# Mutations at the interface between a minibinder and McbR

A tyrosine in a loop near the amino terminus stands out among the mostly helical residues of this site on McbR, an HTH-type transcriptional regulator from *Streptomyces smaragdinus*. Its ring offers a surface for packing, and its hydroxyl can form hydrogen bonds.

Target sequence: MVTMSDAVAMPYVALTKTEIAYKIIRKDIVEGVLRPGMIIDQEALAVRLGLSTTPVREALRLLESEDLVISRRHRNTVVAPLDLEQLKDTYNVRMELDPKAVALGARVATPEQRKEIKKLLVLAEMDQTPVEGLHSNRAMHRAMYSSCGNAVLVQILDNLWDRCDRYRVATLRDEEQVKVAIDEHRLIVDAFVAGESEEAARLMLEHVSASFERIDHSAIDADG

Starting 63-residue minibinder: MRSRSERLREILRRREIAYFARVFLNAVRFLKNKGDKMSDEVKELVVDIMIDAFRKIIERLRQ

Modelled complex:
Amino acid sequence: MVTMSDAVAMPYVALTKTEIAYKIIRKDIVEGVLRPGMIIDQEALAVRLGLSTTPVREALRLLESEDLVISRRHRNTVVAPLDLEQLKDTYNVRMELDPKAVALGARVATPEQRKEIKKLLVLAEMDQTPVEGLHSNRAMHRAMYSSCGNAVLVQILDNLWDRCDRYRVATLRDEEQVKVAIDEHRLIVDAFVAGESEEAARLMLEHVSASFERIDHSAIDADG
Amino acid sequence: MRSRSERLREILRRREIAYFARVFLNAVRFLKNKGDKMSDEVKELVVDIMIDAFRKIIERLRQ
Repeated sequence: MVTMSDAVAMPYVALTKTEIAYKIIRKDIVEGVLRPGMIIDQEALAVRLGLSTTPVREALRLLESEDLVISRRHRNTVVAPLDLEQLKDTYNVRMELDPKAVALGARVATPEQRKEIKKLLVLAEMDQTPVEGLHSNRAMHRAMYSSCGNAVLVQILDNLWDRCDRYRVATLRDEEQVKVAIDEHRLIVDAFVAGESEEAARLMLEHVSASFERIDHSAIDADG
Repeated sequence: MRSRSERLREILRRREIAYFARVFLNAVRFLKNKGDKMSDEVKELVVDIMIDAFRKIIERLRQ
């Protein structure tokens, strides 16, 4: 018997135990509940999640393929430590690709995509917890670069942004820096929606560069 | 009594519902605090945010 709403399976009903464990553990790592360098007790996680250790271990293998955990031969799994040089390298690539994707998106975004981006800017300007701000900021930027029409570029940018997310939570910005970033977002979105592709790209490059400089690099080295 | 995987799906569903409820409440607060300075266009976007959050809550409740 399917649900009253649809003959097609609902997304949560289709998720495997491994997929559920993966989503929960990944969120905990990105949001800092599981801190960099922390030893992951697979048995304790399995108990917390109400699972056997098998799907937990499978989820950890997926997380290892994303460089979020490190497994050692015959040793404990740990949350990957923060690495300032990898973050710098990631931002260097983002400074090349984020502006190009935004320029393409500014030229080709549909009216519906432009409205969605304006909506997400408004959401990001609301008073939010740091975690809520992480999510709304990510959604707004993704809506801009995913408008570029190049699925390969979108996948690459998704990966680069995933690598940066936990650094933002781990090195939380102060309120003055959040206010500056909000003003930067407004300028970028205004240029994007107006179709000013070169200006949107220029503003995005400045924003990505400034965002890297606003991260507390000493906190990363101390955790590393 | 639900299976272990169904219990976990319920945990994820409740977390998403809680997130969208916070989005809705943040939007209400935004209107209360800044609404007199908002253009009609921005007010419509805030309303759209509230409608979308409510719709997403309903979708999760029906799963």

All structures and all gains, losses and ties described here are computed rather than measured.

Binder helix 1 initially lies against target Y12, I20, I24, L49 and L51, then continues to target M126 and E132. Helix 2 covers target V122 and L123 and the adjacent K115, K118 and K119. All mutations are in the binder.

## A27D/L45F

Versus the starting design, A27D/L45F is predicted to bind far worse. Originally, binder A27 rests on target M126, and binder L45 lies against target K115, K118, K119 and V122. The variant cannot be placed reliably. Burying aspartate against methionine could be costly, but neither mutation is isolated, and both are dropped.

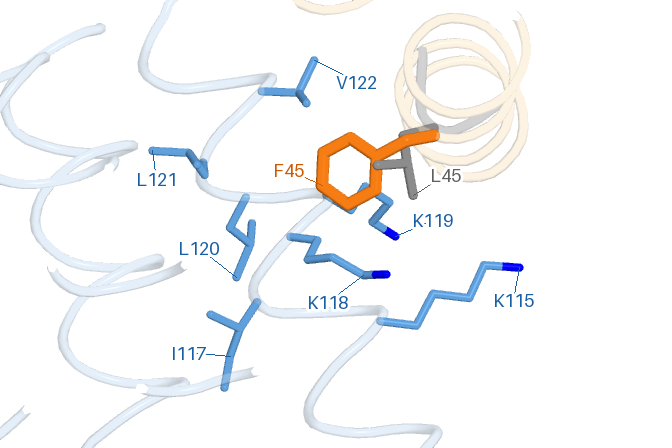
L45F, laid onto the earlier pose, is shown near target K115, K118, K119 and V122, with the old side chain gray, the new one orange and target residues blue. Only one of the repeated predictions is pictured each time, with dashes for its possible hydrogen bonds; a bond that most other predictions lack is treated as absent in the text.

## R9K/R15A/R22H/V42I

The R9K/R15A/R22H/V42I variant is expected to bind much more weakly and is discarded. Its position on the target is uncertain. Removing binder R15 should ease repulsion from target R48, but disturbing binder R22's salt bridge to target E132 may outweigh that relief.

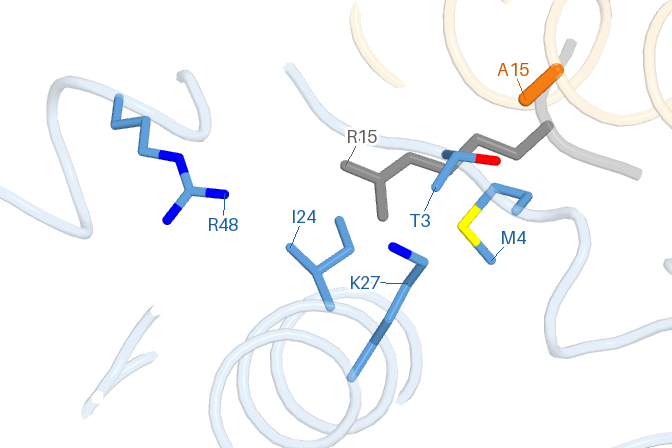
R15A is shown with target I24, K27 and R48.

## R4S/A27M

R4S/A27M sends predicted binding sharply down from the starting design, which is retained. Binder R4 and A27 originally touch target G50 and M126, respectively. Methionine may be too bulky for the alanine's place, although no trustworthy complex emerges to check this.

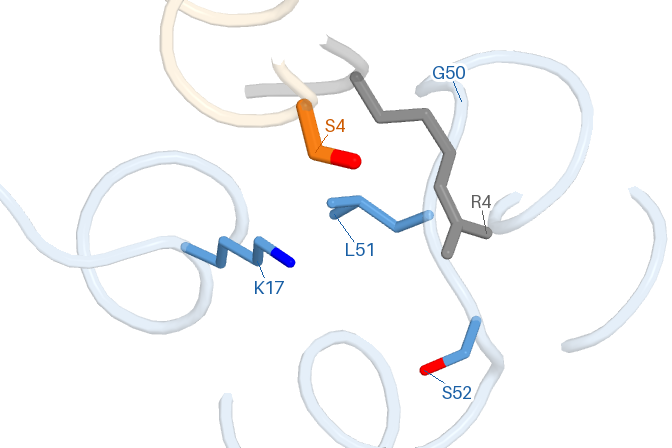
R4S is shown with target K17, G50, L51 and S52.

## R13E/I49M

In this model, R13E/I49M appears to leave the binder far worse at binding, so neither mutation is kept. Binder R13 only grazes target Y12, whereas binder I49 nestles among target K119, V122, L123 and M126. Losing that branched side chain's fit seems the likelier cause, but the new contacts are unresolved.

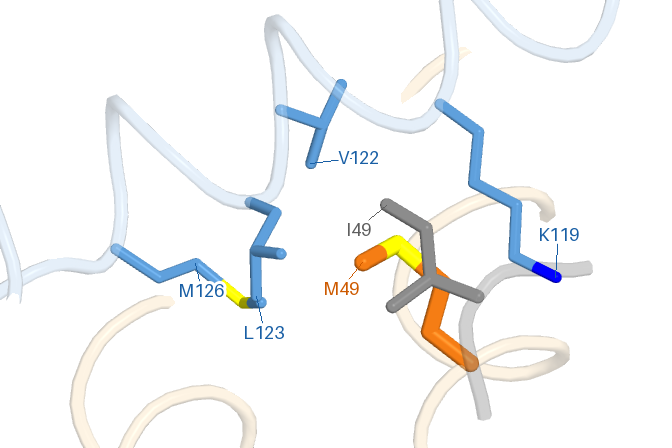
I49M is shown with target K119, V122, L123 and M126.

## E16Q/F30L

Versus the starting design, E16Q/F30L is computed to bind far worse and is set aside. Binder E16 has little contact with target Y12, while binder F30 covers target V122 and M126. Leucine may cover this hydrophobic patch less fully, though the variant yields no dependable arrangement.

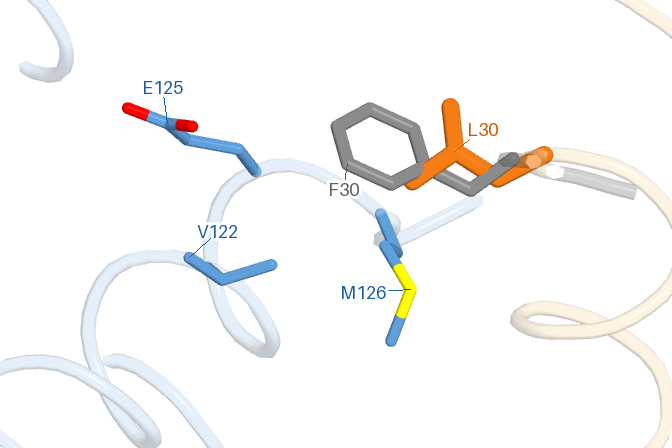
F30L is shown with target V122, E125 and M126.

## R9I/E16D

The R9I/E16D variant is predicted to bind better and becomes the best design so far. Binder I9 keeps the arginine's contact with target Y12 but loses target I20, and binder D16 brushes target A7 instead of Y12. A hydrophobic neighbor may suit the tyrosine ring, but the contacts do not clearly explain the gain.

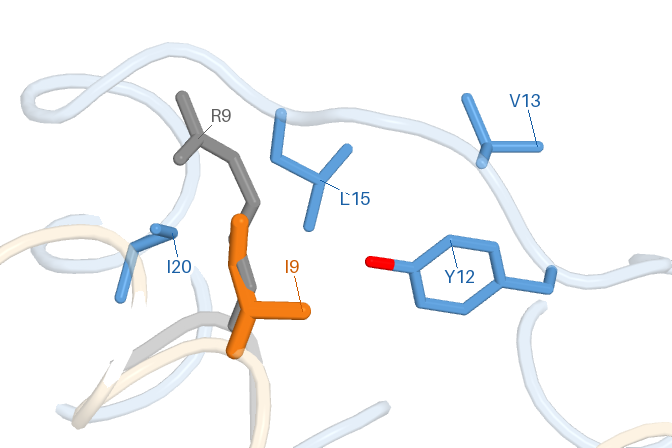
R9I is shown with target Y12, L15 and I20.

## L8I/F30M/R60L/Q63K

L8I/F30M/R60L/Q63K lowers modelled binding relative to the best design so far and is dropped. Binder I8 trades target I20 and L51 for I24, binder M30 still touches target M126, and binder K63 reaches target V13. The binder shifts, separating its L12 from target I20, its N26 from target E132 and its A27 from target M126. These dispersed losses may explain the decline.

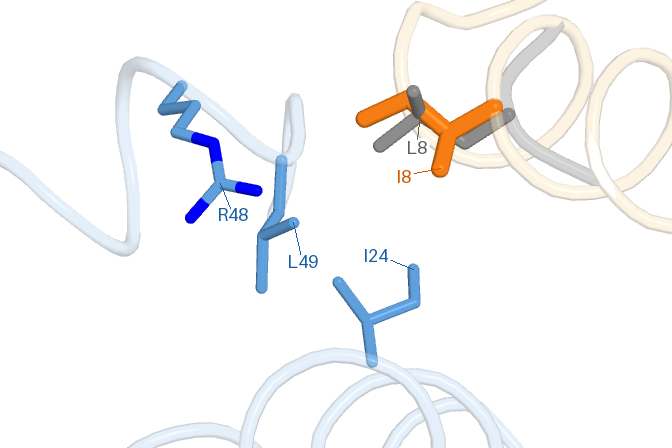
L8I is shown with target I24, R48 and L49, with the old binder laid onto the new pose.

## S5N/R7K/L45F/D48E

In this model, S5N/R7K/L45F/D48E appears to improve on the best design so far, and all four mutations are carried forward. Binder F45 keeps the leucine's partners, and binder E48 preserves the salt bridge to target K115. Elsewhere, binder I11, V42 and R60 gain contacts with target I24, V122 and Y12, respectively.

The ring may fit well against the lysines' hydrocarbon stems, although it cannot be credited alone. Its acceptance here points to A27D as the likelier liability in the first variant.

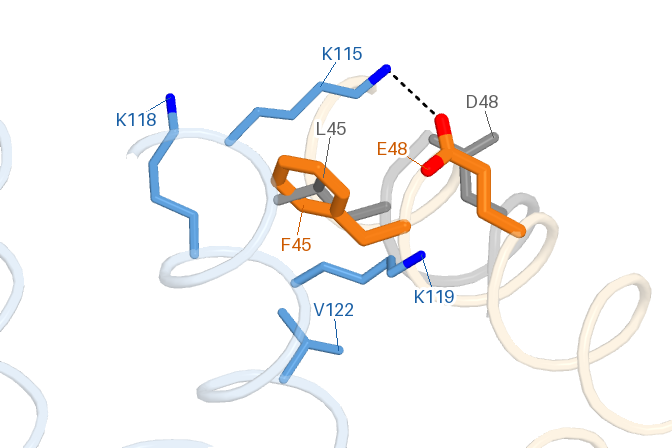
L45F and D48E are shown with target K115, K118, K119 and V122.

## R22K/R29H/F45I/E48K

Versus the best design so far, R22K/R29H/F45I/E48K is predicted to bind far worse and is rejected. Binder K22 still pairs with target E132, but binder H29 loses the hydrogen bond to target Q128. Binder I45 no longer reaches target K115 or K118, and E48K removes the salt bridge to target K115. A looser hold on the lysine cluster plausibly contributes.

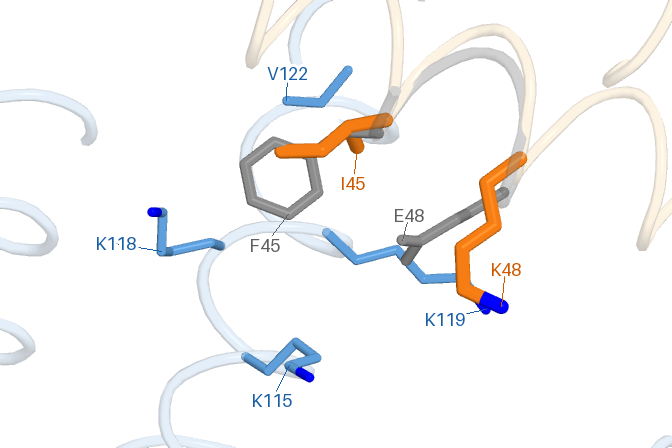
F45I and E48K are shown with target K115, K118, K119 and V122.

## L12I/R29G

The L12I/R29G variant is expected to bind far worse than the best design so far and is not kept. Beforehand, binder L12 sits among target Y12, I20 and I24, and binder R29 hydrogen-bonds to target Q128. No reliable placement follows. Isoleucine may fit less well, and glycine both removes a side chain and tends to destabilize helices.

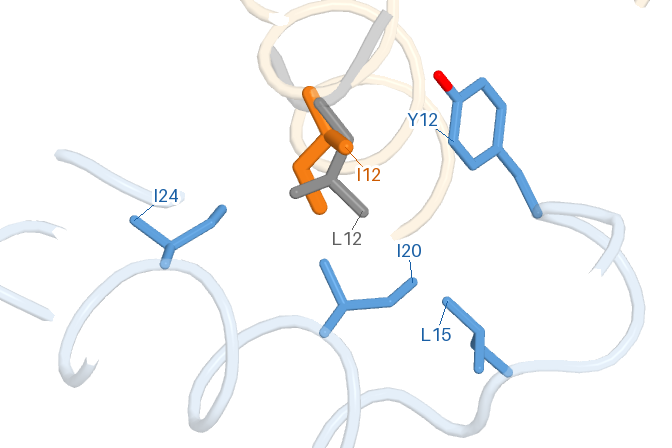
L12I, laid onto the earlier pose, is shown with target Y12, L15, I20 and I24.

## L8A/R15Q/R55Q/Q63M

L8A/R15Q/R55Q/Q63M raises computed binding and becomes the best design so far. Binder A8 gives up target I20 but forms a backbone-to-backbone hydrogen bond with target L49, while binder K7 bonds to the backbone of target V47. The smaller side chain may let the helix approach more closely.

R15Q removes a positive charge near target R48, at the cost of a salt bridge to target D28. Binder Q55 gains target M4, and binder M63 stays against target P11 and Y12, although hydrogen bonds to that tyrosine are lost. The individual contributions cannot be separated.

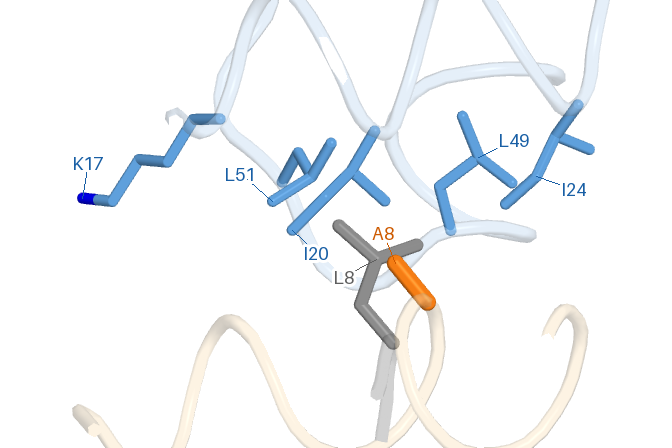
L8A is shown with target I20, I24, L49 and L51.

## R13N/D52E

In this model, R13N/D52E appears to bind no better or worse than the best design so far, which stands. Binder N13 loses contact with target Y12, while binder E52 gains a salt bridge to target K119. The effects may cancel, or both may be small.

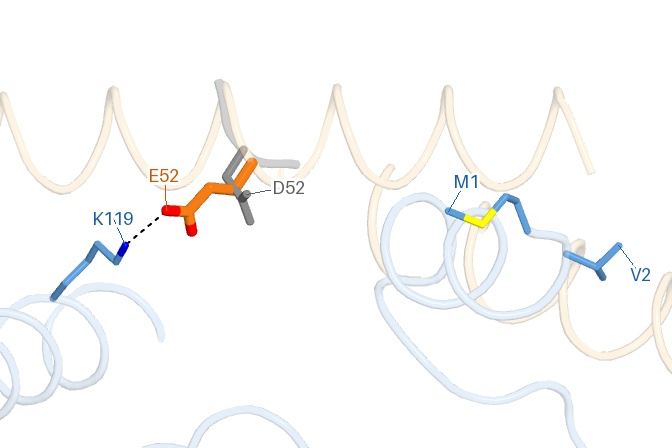
D52E is shown with target M1, V2 and K119.

## N5L/Y19F/R29N/E41D

Versus the best design so far, N5L/Y19F/R29N/E41D is predicted to bind worse and is discarded. Binder residue 5 moves from target K17 to I20, and binder F19 retains target H135. Binder D41 loses the salt bridge to target K118, perhaps because aspartate is too short. That loss, with the parting of binder V23 from target L123, may underlie the decline.

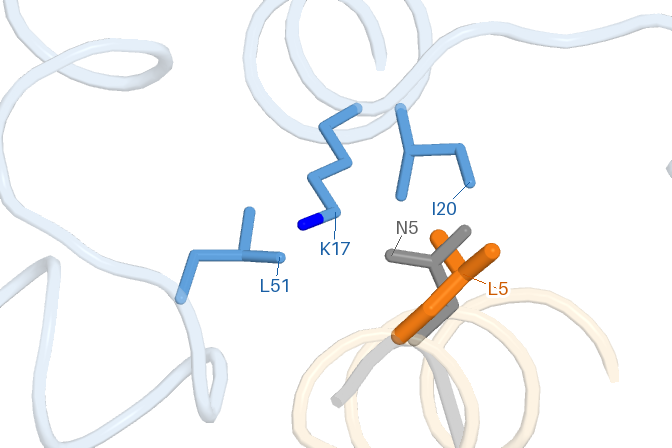
N5L is shown with target K17, I20 and L51.

## Y19W/V42I/E48K/D52E

The Y19W/V42I/E48K/D52E variant is expected to bind much more weakly than the best design so far and is dropped. Binder W19 touches target E132 as well as H135, but binder K48 replaces salt bridges to target K115 and K119 with a like charge beside the latter. E48K has now accompanied two large predicted losses, which implicates the charge reversal without isolating it.

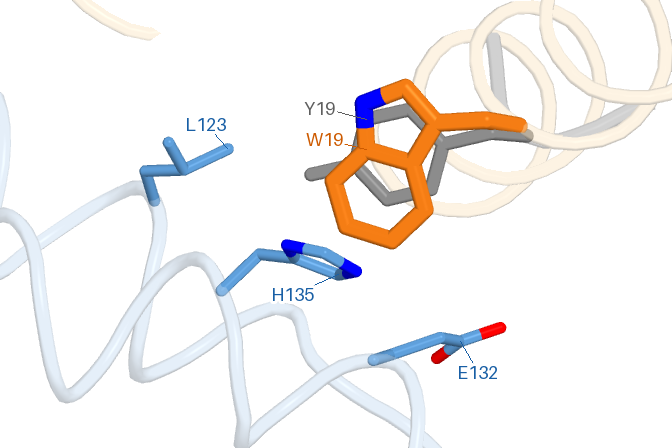
Y19W is shown with target L123, E132 and H135.

## Q15E/N26D/E41Q/F45M

Q15E/N26D/E41Q/F45M puts predicted binding far below the best design so far and is rejected. The binder sits differently: its residue 26 leaves target Q128 and E132 for Y12 and L15, and its residues 41 and 45 abandon the lysine cluster for the region around target I24. An acid facing target E132, together with the lost salt bridge to target K118, could disfavor the earlier arrangement.

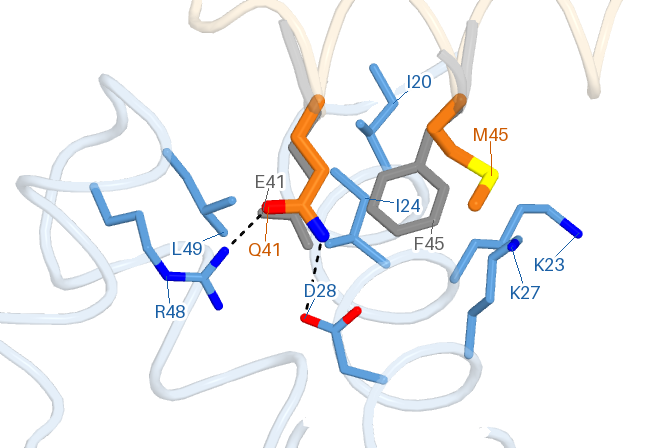
F45M and E41Q are shown with target I20, K23, I24, D28, R48 and L49, with the old binder laid onto the new pose.

## The resulting design

The best design overall combines R9I/E16D, S5N/R7K/L45F/D48E and L8A/R15Q/R55Q/Q63M. It is predicted to bind far better than the start, with a confidently modelled interface.

Final sequence: MRSRNEKAIEILRRQDIAYFARVFLNAVRFLKNKGDKMSDEVKEFVVEIMIDAFQKIIERLRM

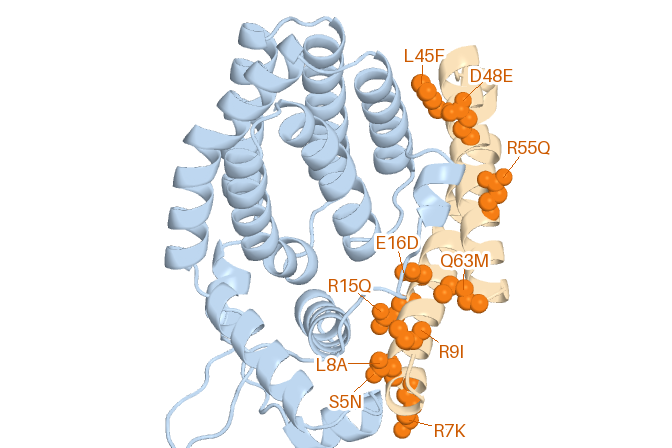
The final complex shows the target in pale blue and the binder in pale orange, with side chains that differ from the start as orange spheres.

## What the predictions favor against McbR

On binder helix 1, the predictions favor a small residue at position 8 beside target L49, and aliphatic side chains at 9, 11 and 12 over target Y12, I20 and I24. Polar contacts complete this face: binder D16 hydrogen-bonds to target Y12, and binder R22 and N26 engage target E132. The binder's small A27 and aromatic F30 share target M126.

On helix 2, they favor an aromatic residue at 45 and isoleucine at 49 around target V122, with glutamates at 41 and 48 reaching target K115, K118 and K119.

Because every variant combines mutations, these preferences remain inferences. The changes they suggest avoiding in the binder are a positive charge at 48, charge or bulk at 27, loss of the ring at 30, and a shortened or neutralized acid at 41.